Side-chain swaps in a nanobody against an Actinoallomurus SH3 domain-containing protein

The target is an SH3 domain-containing protein from Actinoallomurus: MAGSLLTAAPGHASVKPLTVGECNSCSCSHQNLDGRTGYLTATAVVRGGPEGACSYVSNEQNHPYMVYYCYVVNKYGNTWTYGRVSSGGGYIYGWVWDGHLSGDGSNKPCNE

The starting nanobody, numbered sequentially along its chain: QVQLQESGGGLVQAGGSLRLSCAASGTLSNVRSMGWYRQAPGKERELVAGIFKRDYLVYADSVKGRFTISRDNAKNTVYLQMNSLKPEDTAVYYCAVKILLDEEYGIHKYYWGQGTQVTVSS

Nothing here is measured in a lab: the structures and the effects of the swaps are all computed predictions.

Trial 1. In silico, the Y56Q/E104K variant's affinity is on par with that of the starting design, which remains the current lead. In CDR2, Tyr56 rests on target Val20 and Pro109. Gln56 keeps Pro109, reaches Val15 and Leu18, and hydrogen-bonds to the Lys16 backbone as the binder shifts. In CDR3, position 104 bonds to target Tyr39 through its backbone both before and after, which may be why the charge reversal is tolerated.

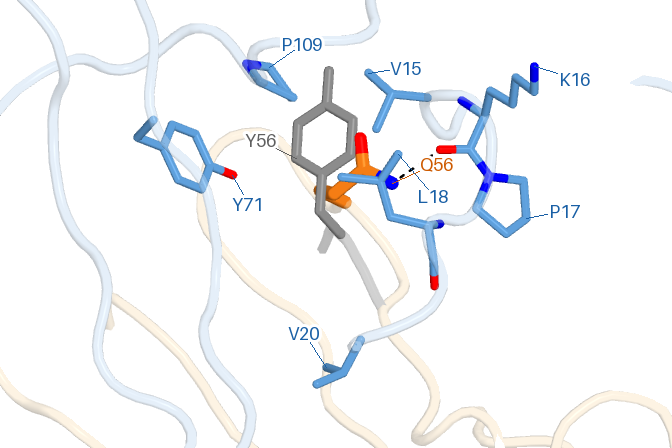
Y56Q near target Val15, Lys16, Leu18, Val20 and Pro109, with the old side chain gray, the new one orange and target residues blue. In every panel, a dashed line is a polar contact in that particular model; only those that persist from model to model count as bonds in the text.

Trial 2. Predicted binding after F52W and L57Y is far worse than that of the current lead. In CDR2, Phe52 lies against target Val73 and Thr79, while Leu57 has no steady partner. The variant cannot be placed on the target with confidence. Tryptophan may be too bulky here, but the new tyrosine could also be responsible.

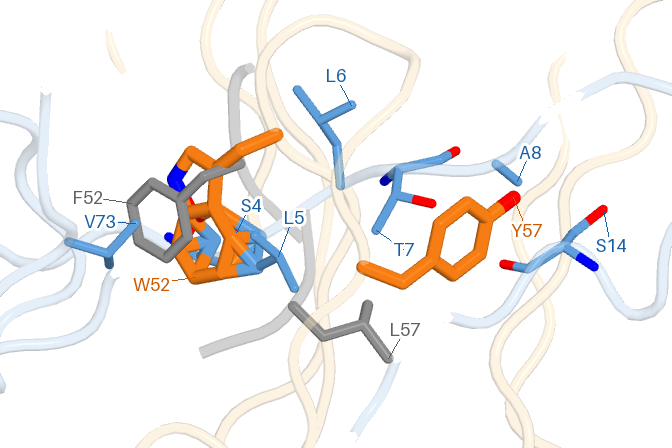
F52W and L57Y, with target Ser4 to Ala8, Ser14 and Val73.

Trial 3. With R54D and K98L, the binder is expected to bind far less tightly. Arg54 in CDR2 sits near target Lys108, so an acid there should ease repulsion. Lys98 in CDR3 forms a salt bridge with target Asp104, which leucine cannot do. That makes K98L the likelier culprit, although there is no reliable model of the variant complex to show why.

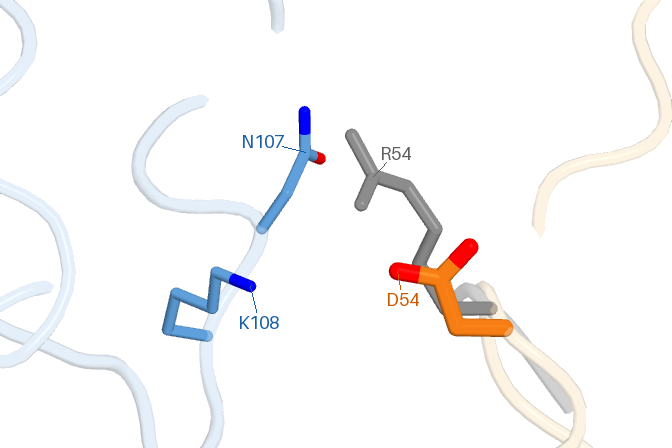
R54D overlaid on the earlier pose, beside target Asn107 and Lys108.

Trial 4. The K53Q/Y105R variant's computed affinity declines sharply relative to the current lead. Lys53 in CDR2 leans on target Tyr71 and Thr79, pairs with Asp98, and hydrogen-bonds to the backbone of Asp104 and Ser106. Tyr105 in CDR3 only grazes the target. No convincing complex emerges, plausibly because neutral glutamine cannot replace a charged amine among so many oxygens.

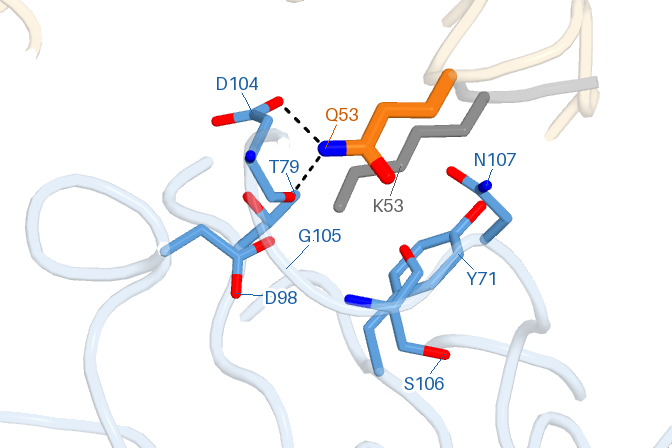
K53Q among target Tyr71, Thr79, Asp98, Asp104 and Ser106.

Trial 5. Modelled binding after L57P and K98R is much worse than the current lead's. The contacts do not explain it: binder Arg98 keeps the salt bridge to target Asp104, position 57 still has no steady partner, and binder Tyr110 even gains a hydrogen bond to target Asn78. Proline removes a backbone NH and restricts the chain, so it may distort CDR2.

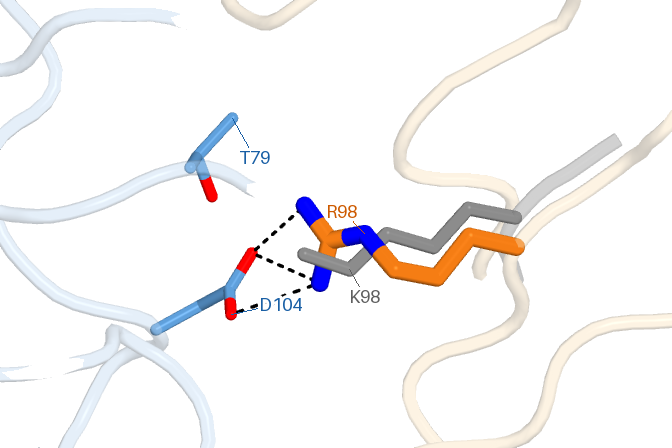
K98R beside target Thr79 and Asp104.

Trial 6. With R54Y and V58Q, expect a much looser hold on the target. Tyrosine removes the binder's positive charge near target Lys108, while glutamine replaces a CDR2 valine nestled against target Glu22 and Val73. The variant's placement is uncertain. A longer, polar side chain may suit the valine's spot poorly, but the two effects cannot be separated.

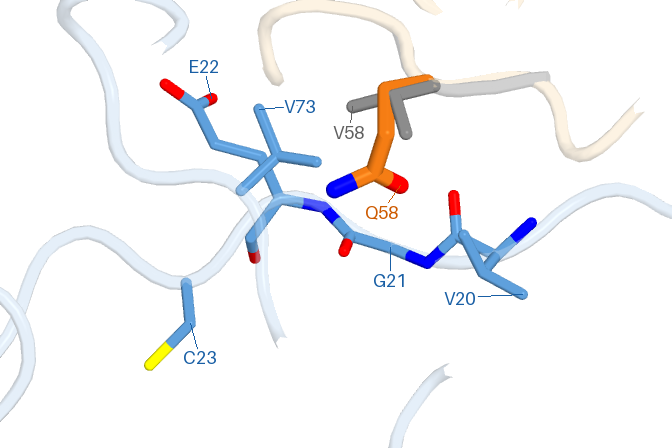
V58Q overlaid on the earlier pose, near target Val20, Glu22 and Val73.

Trial 7. In silico, the R32L/Y56W variant's affinity falls far below the current lead's. Binder Trp56 keeps target Val20 and Pro109 and adds Leu18. In CDR1, however, Leu32 gives up arginine's salt bridge to target Asp104 and its hydrogen bond to Asn107, and binder Leu100 also leaves that aspartate. Pressing the nonpolar Leu32 against a carboxylate looks like the main cost.

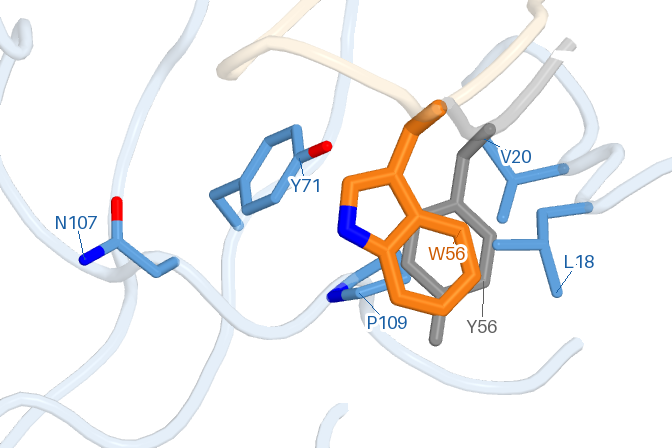
Y56W with target Leu18, Val20 and Pro109.

Trial 8. Binding after V58I and Y110N is predicted to be worse than the current lead's. Binder Ile58 touches target Gly21 and Glu22 but loses Val73. In CDR3, Asn110 drops tyrosine's faint contact with target Gly77 and Asn78, and binder Lys98 loses its salt bridge. Position 58 may have little room for even one extra carbon.

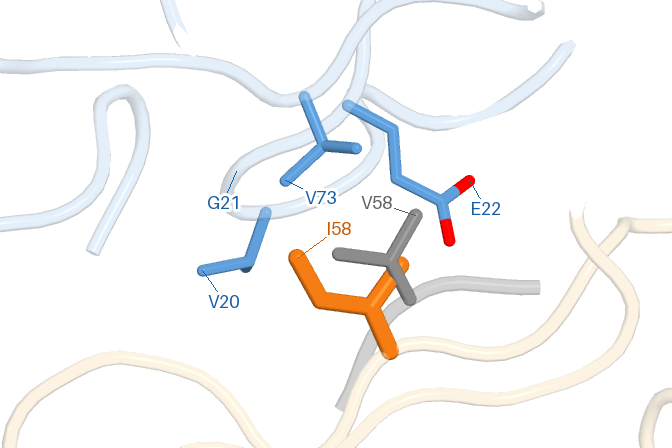
V58I beside target Val20, Gly21, Glu22 and Val73.

Trial 9. With E104F and G106K, both in CDR3, the binder is expected to bind less tightly. Unlike glycine, Lys106 presses on target Thr41 and Ser102 and bonds to the Leu101 backbone. But binder Phe104 loses the link to target Tyr39, and the pose moves, costing binder Arg32, Val58 and Leu100 contacts. The added bulk may push the loop out of place.

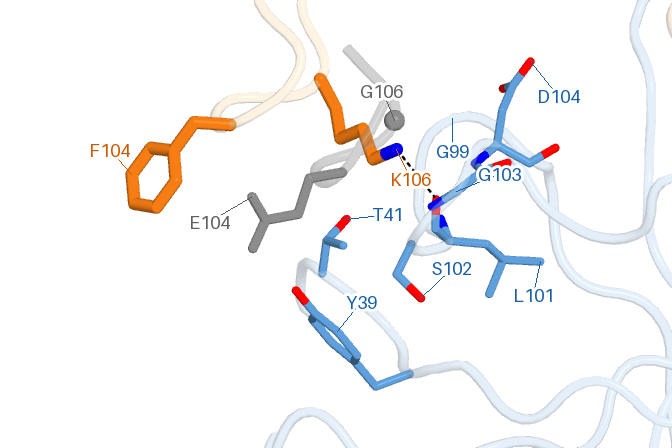
G106K and E104F near target Tyr39, Thr41, Leu101 and Ser102.

Trial 10. The R54E/G106S variant's computed affinity improves over the current lead, and both swaps carry forward. Binder Glu54 hardly touches the target but ends the repulsion with its Lys108. Where glycine only brushed the surface, binder Ser106 fits against target Gly99 and hydrogen-bonds to the backbone of Leu101 and Asp104, a good role for a small polar residue. Either swap could drive the gain, which comes even though binder Lys98 loses its salt bridge and Arg32 and Glu104 lose hydrogen bonds.

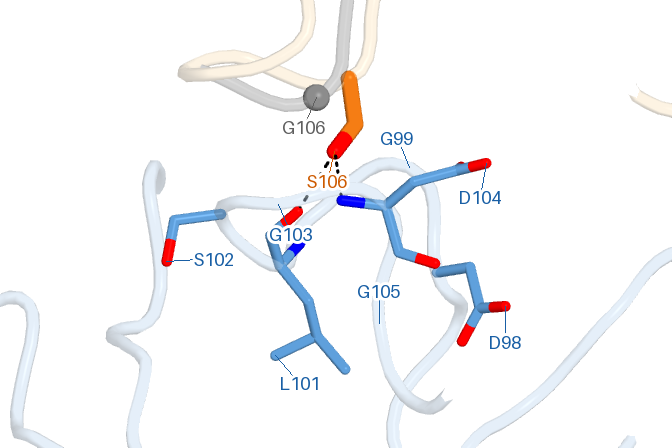
G106S with target Gly99, Leu101 and Asp104.

Trial 11. Predicted binding after F52T and Y105T is far worse than that of the current lead. The binder loses two aromatic rings, Phe52 from target Val73 and Thr79, and Tyr105, which now rests on target Thr41. No dependable pose remains. Threonine is probably too short to cover one or both surfaces.

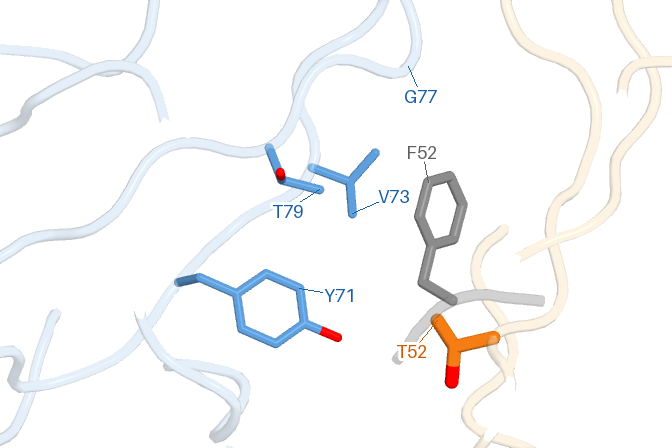
F52T overlaid on the earlier pose, with target Tyr71, Val73, Gly77 and Thr79.

Trial 12. With K98L and H108E, the binder is expected to bind much less tightly, and its placement becomes unreliable. His108 in CDR3 hydrogen-bonds to target Asp104, so glutamate would set acid against acid. Binder Lys98 now only skims target Thr79, yet every variant that changes it fares badly. It might support the loop or offset nearby negative charge.

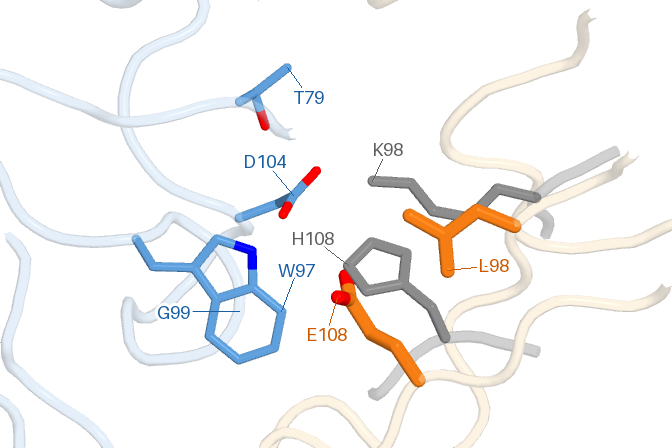
H108E and K98L near target Thr79, Trp97, Gly99 and Asp104.

Trial 13. In silico, the E103Y/H108Y variant's affinity improves, making it the current lead. Binder Tyr108 keeps the hydrogen bond to target Asp104, spreads its ring over Trp97, Asp98 and Gly99, and bonds to the Asp98 backbone. Binder Tyr103 retains the backbone pairing with target Gly103 and adds a hydrogen bond to Arg36. Binder Lys53 also gains a salt bridge to target Asp104. Both tyrosines seem to add contact while preserving polar bonds, so neither gets sole credit.

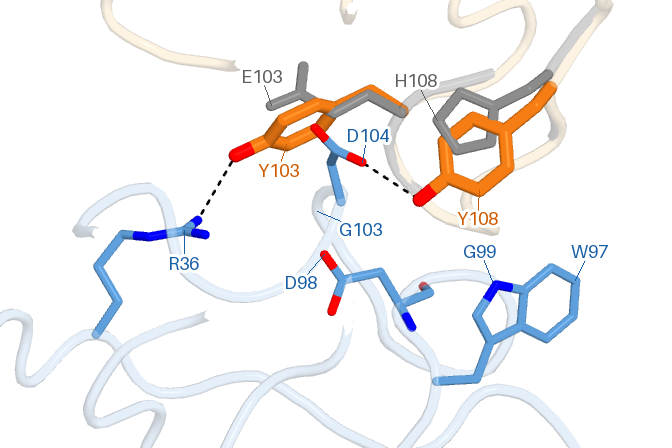
E103Y and H108Y with target Arg36, Trp97, Asp98, Gly99, Gly103 and Asp104.

Trial 14. Modelled binding after E54L and Y59F is on par with the current lead's, so neither is kept. Binder Leu54, like glutamate, only grazes target Asn107. In CDR2, Phe59 settles onto target Thr19, while binder Lys53 and Tyr108 shed some contact. This suggests that position 54 does not need a negative charge.

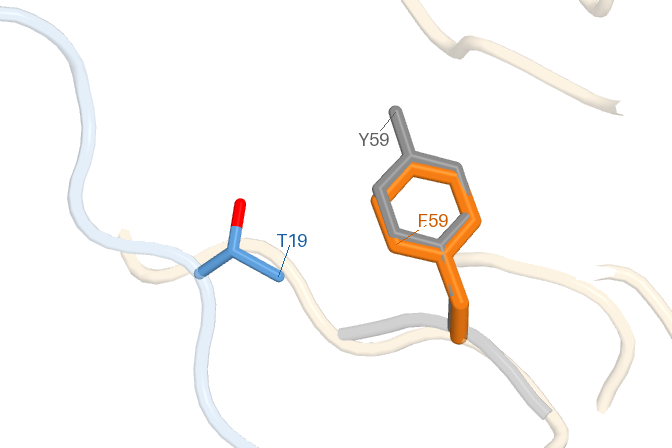
Y59F beside target Thr19, with the old binder overlaid on the new pose.

Trial 15. With K53Y and Y103S, binding is expected to be far weaker, and the binder finds no trustworthy position. Tyrosine cannot reproduce the salt bridges from Lys53 to target Asp98 and Asp104, and serine is probably too short to reach target Arg36. The lysine looks like the greater loss, since earlier leads manage without the Arg36 bond.

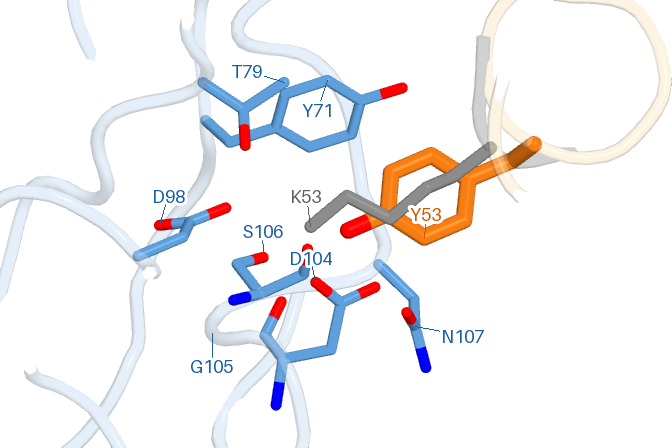
K53Y overlaid on the earlier pose, among target Tyr71, Asp98, Asp104 and Ser106.

Trial 16. The R32N/F52M variant's predicted affinity rises above the current lead's, and both swaps are kept. Binder Asn32 replaces the salt bridge to target Asp104 with a hydrogen bond, so a polar partner seems sufficient. Flexible Met52 stays on target Val73 and exchanges Gly77 and Thr79 for Val20, perhaps fitting those valines better than a rigid ring. Framework Lys64 gains a salt bridge to target Glu112, although some hydrogen bonds go, including the one to target Arg36.

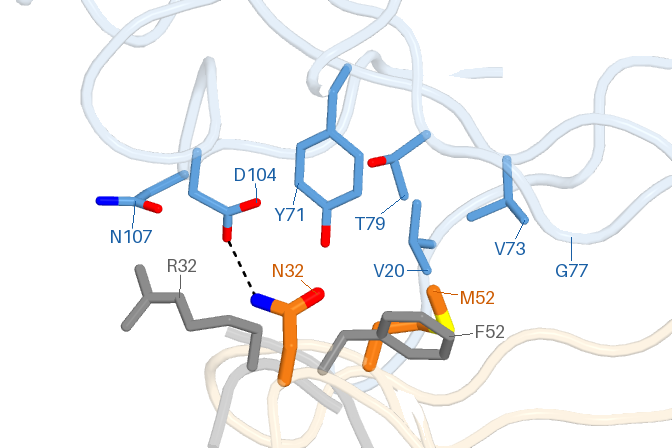
F52M and R32N with target Val20, Val73, Thr79 and Asp104.

Trial 17. Computed binding after S29D and S33T matches that of the current lead, which stays in place. Neither CDR1 position makes steady contact with the target before or after, which probably explains why an added charge and an added methyl group matter so little.

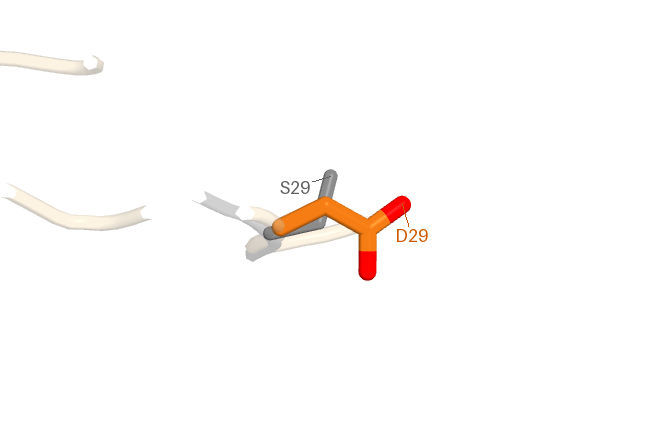
S29D, with no target residue near enough to draw.

Trial 18. With K53Q and Y56L, the binder is expected to bind far less tightly, and no credible complex forms. Glutamine again removes the charge facing target Asp98 and Asp104. Leucine also replaces a ring that now spans target Leu18, Thr19, Val20 and Pro109. Both losses may contribute.

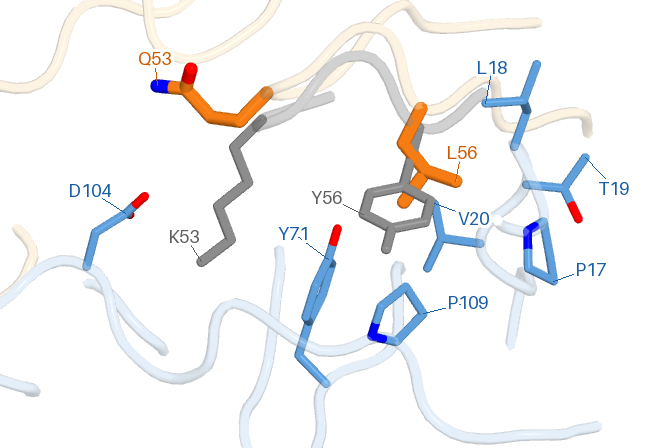
K53Q and Y56L near target Leu18, Val20, Tyr71, Asp104 and Pro109.

Trial 19. In silico, the L57V/E104D variant's affinity declines relative to the current lead. Binder Leu57 pairs its backbone with target Leu18 and Val20, whereas valine touches Pro17 and keeps only the Val20 bond. Shortening binder Glu104 to aspartate loses its hydrogen bonds to target Tyr39 and Gly103. Both swaps look conservative, but hydrogen bonds depend on exact reach and geometry, so either could explain the drop.

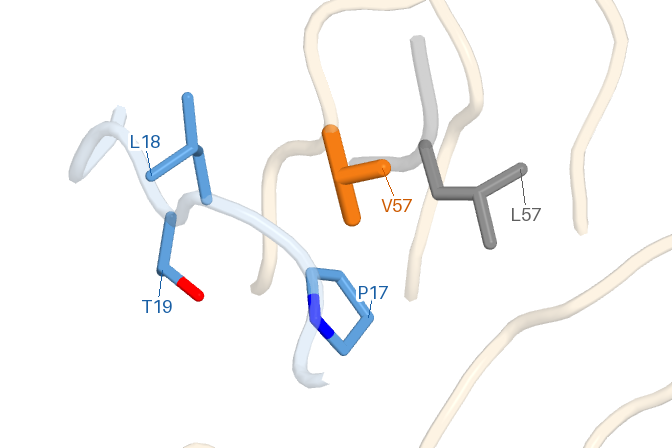
L57V beside target Pro17, Leu18 and Thr19.

The best design comes from trial 16, carries R32N, F52M, R54E, E103Y, G106S and H108Y, and is predicted to bind far better than the start: QVQLQESGGGLVQAGGSLRLSCAASGTLSNVNSMGWYRQAPGKERELVAGIMKEDYLVYADSVKGRFTISRDNAKNTVYLQMNSLKPEDTAVYYCAVKILLDYEYSIYKYYWGQGTQVTVSS

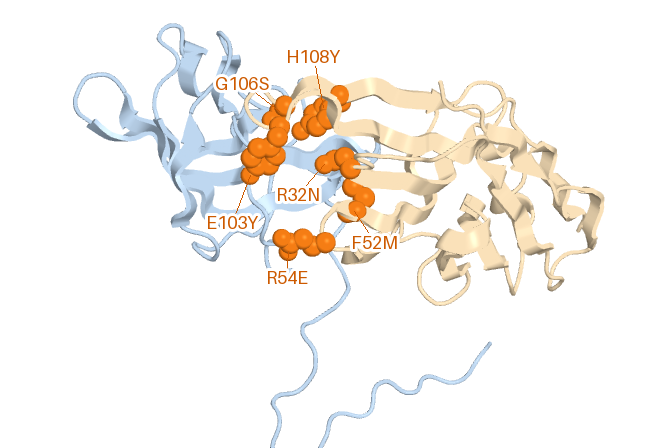
The final complex, with the target pale blue, the binder pale orange and side chains that differ from the start as orange spheres.

The predictions favor a binder that meets target Asp98 and Asp104 with a positive charge and hydrogen-bond donors. On the binder, that means lysine at 53, a polar residue such as asparagine at 32, a small serine at 106, and tyrosine at 108, which also covers target Trp97. Binder Tyr103 and Glu104 extend this patch by pairing with the backbone of target Gly103.

They also favor well-sized hydrophobic groups against target Leu18, Val20, Val73 and Pro109. The binder supplies Met52, Tyr56 and Val58, with Leu57 pairing along the target backbone. Its framework residues Tyr37, Glu44 and Leu47 meet target Lys75 to Gly77, though none is varied here. Binder positions 29, 33 and 59 tolerate the swaps tried, and 54 accepts glutamate or leucine.

Because the swaps come in pairs, blame for any single one is an inference. With that caveat, the predictions argue against replacing binder Lys53 or Lys98, and against leucine at 32 or an acid at 108 next to target Asp104. They also disfavor very large or small residues at binder position 52, proline or valine at 57, longer side chains at 58, phenylalanine or aspartate at 104, and bulk at 106.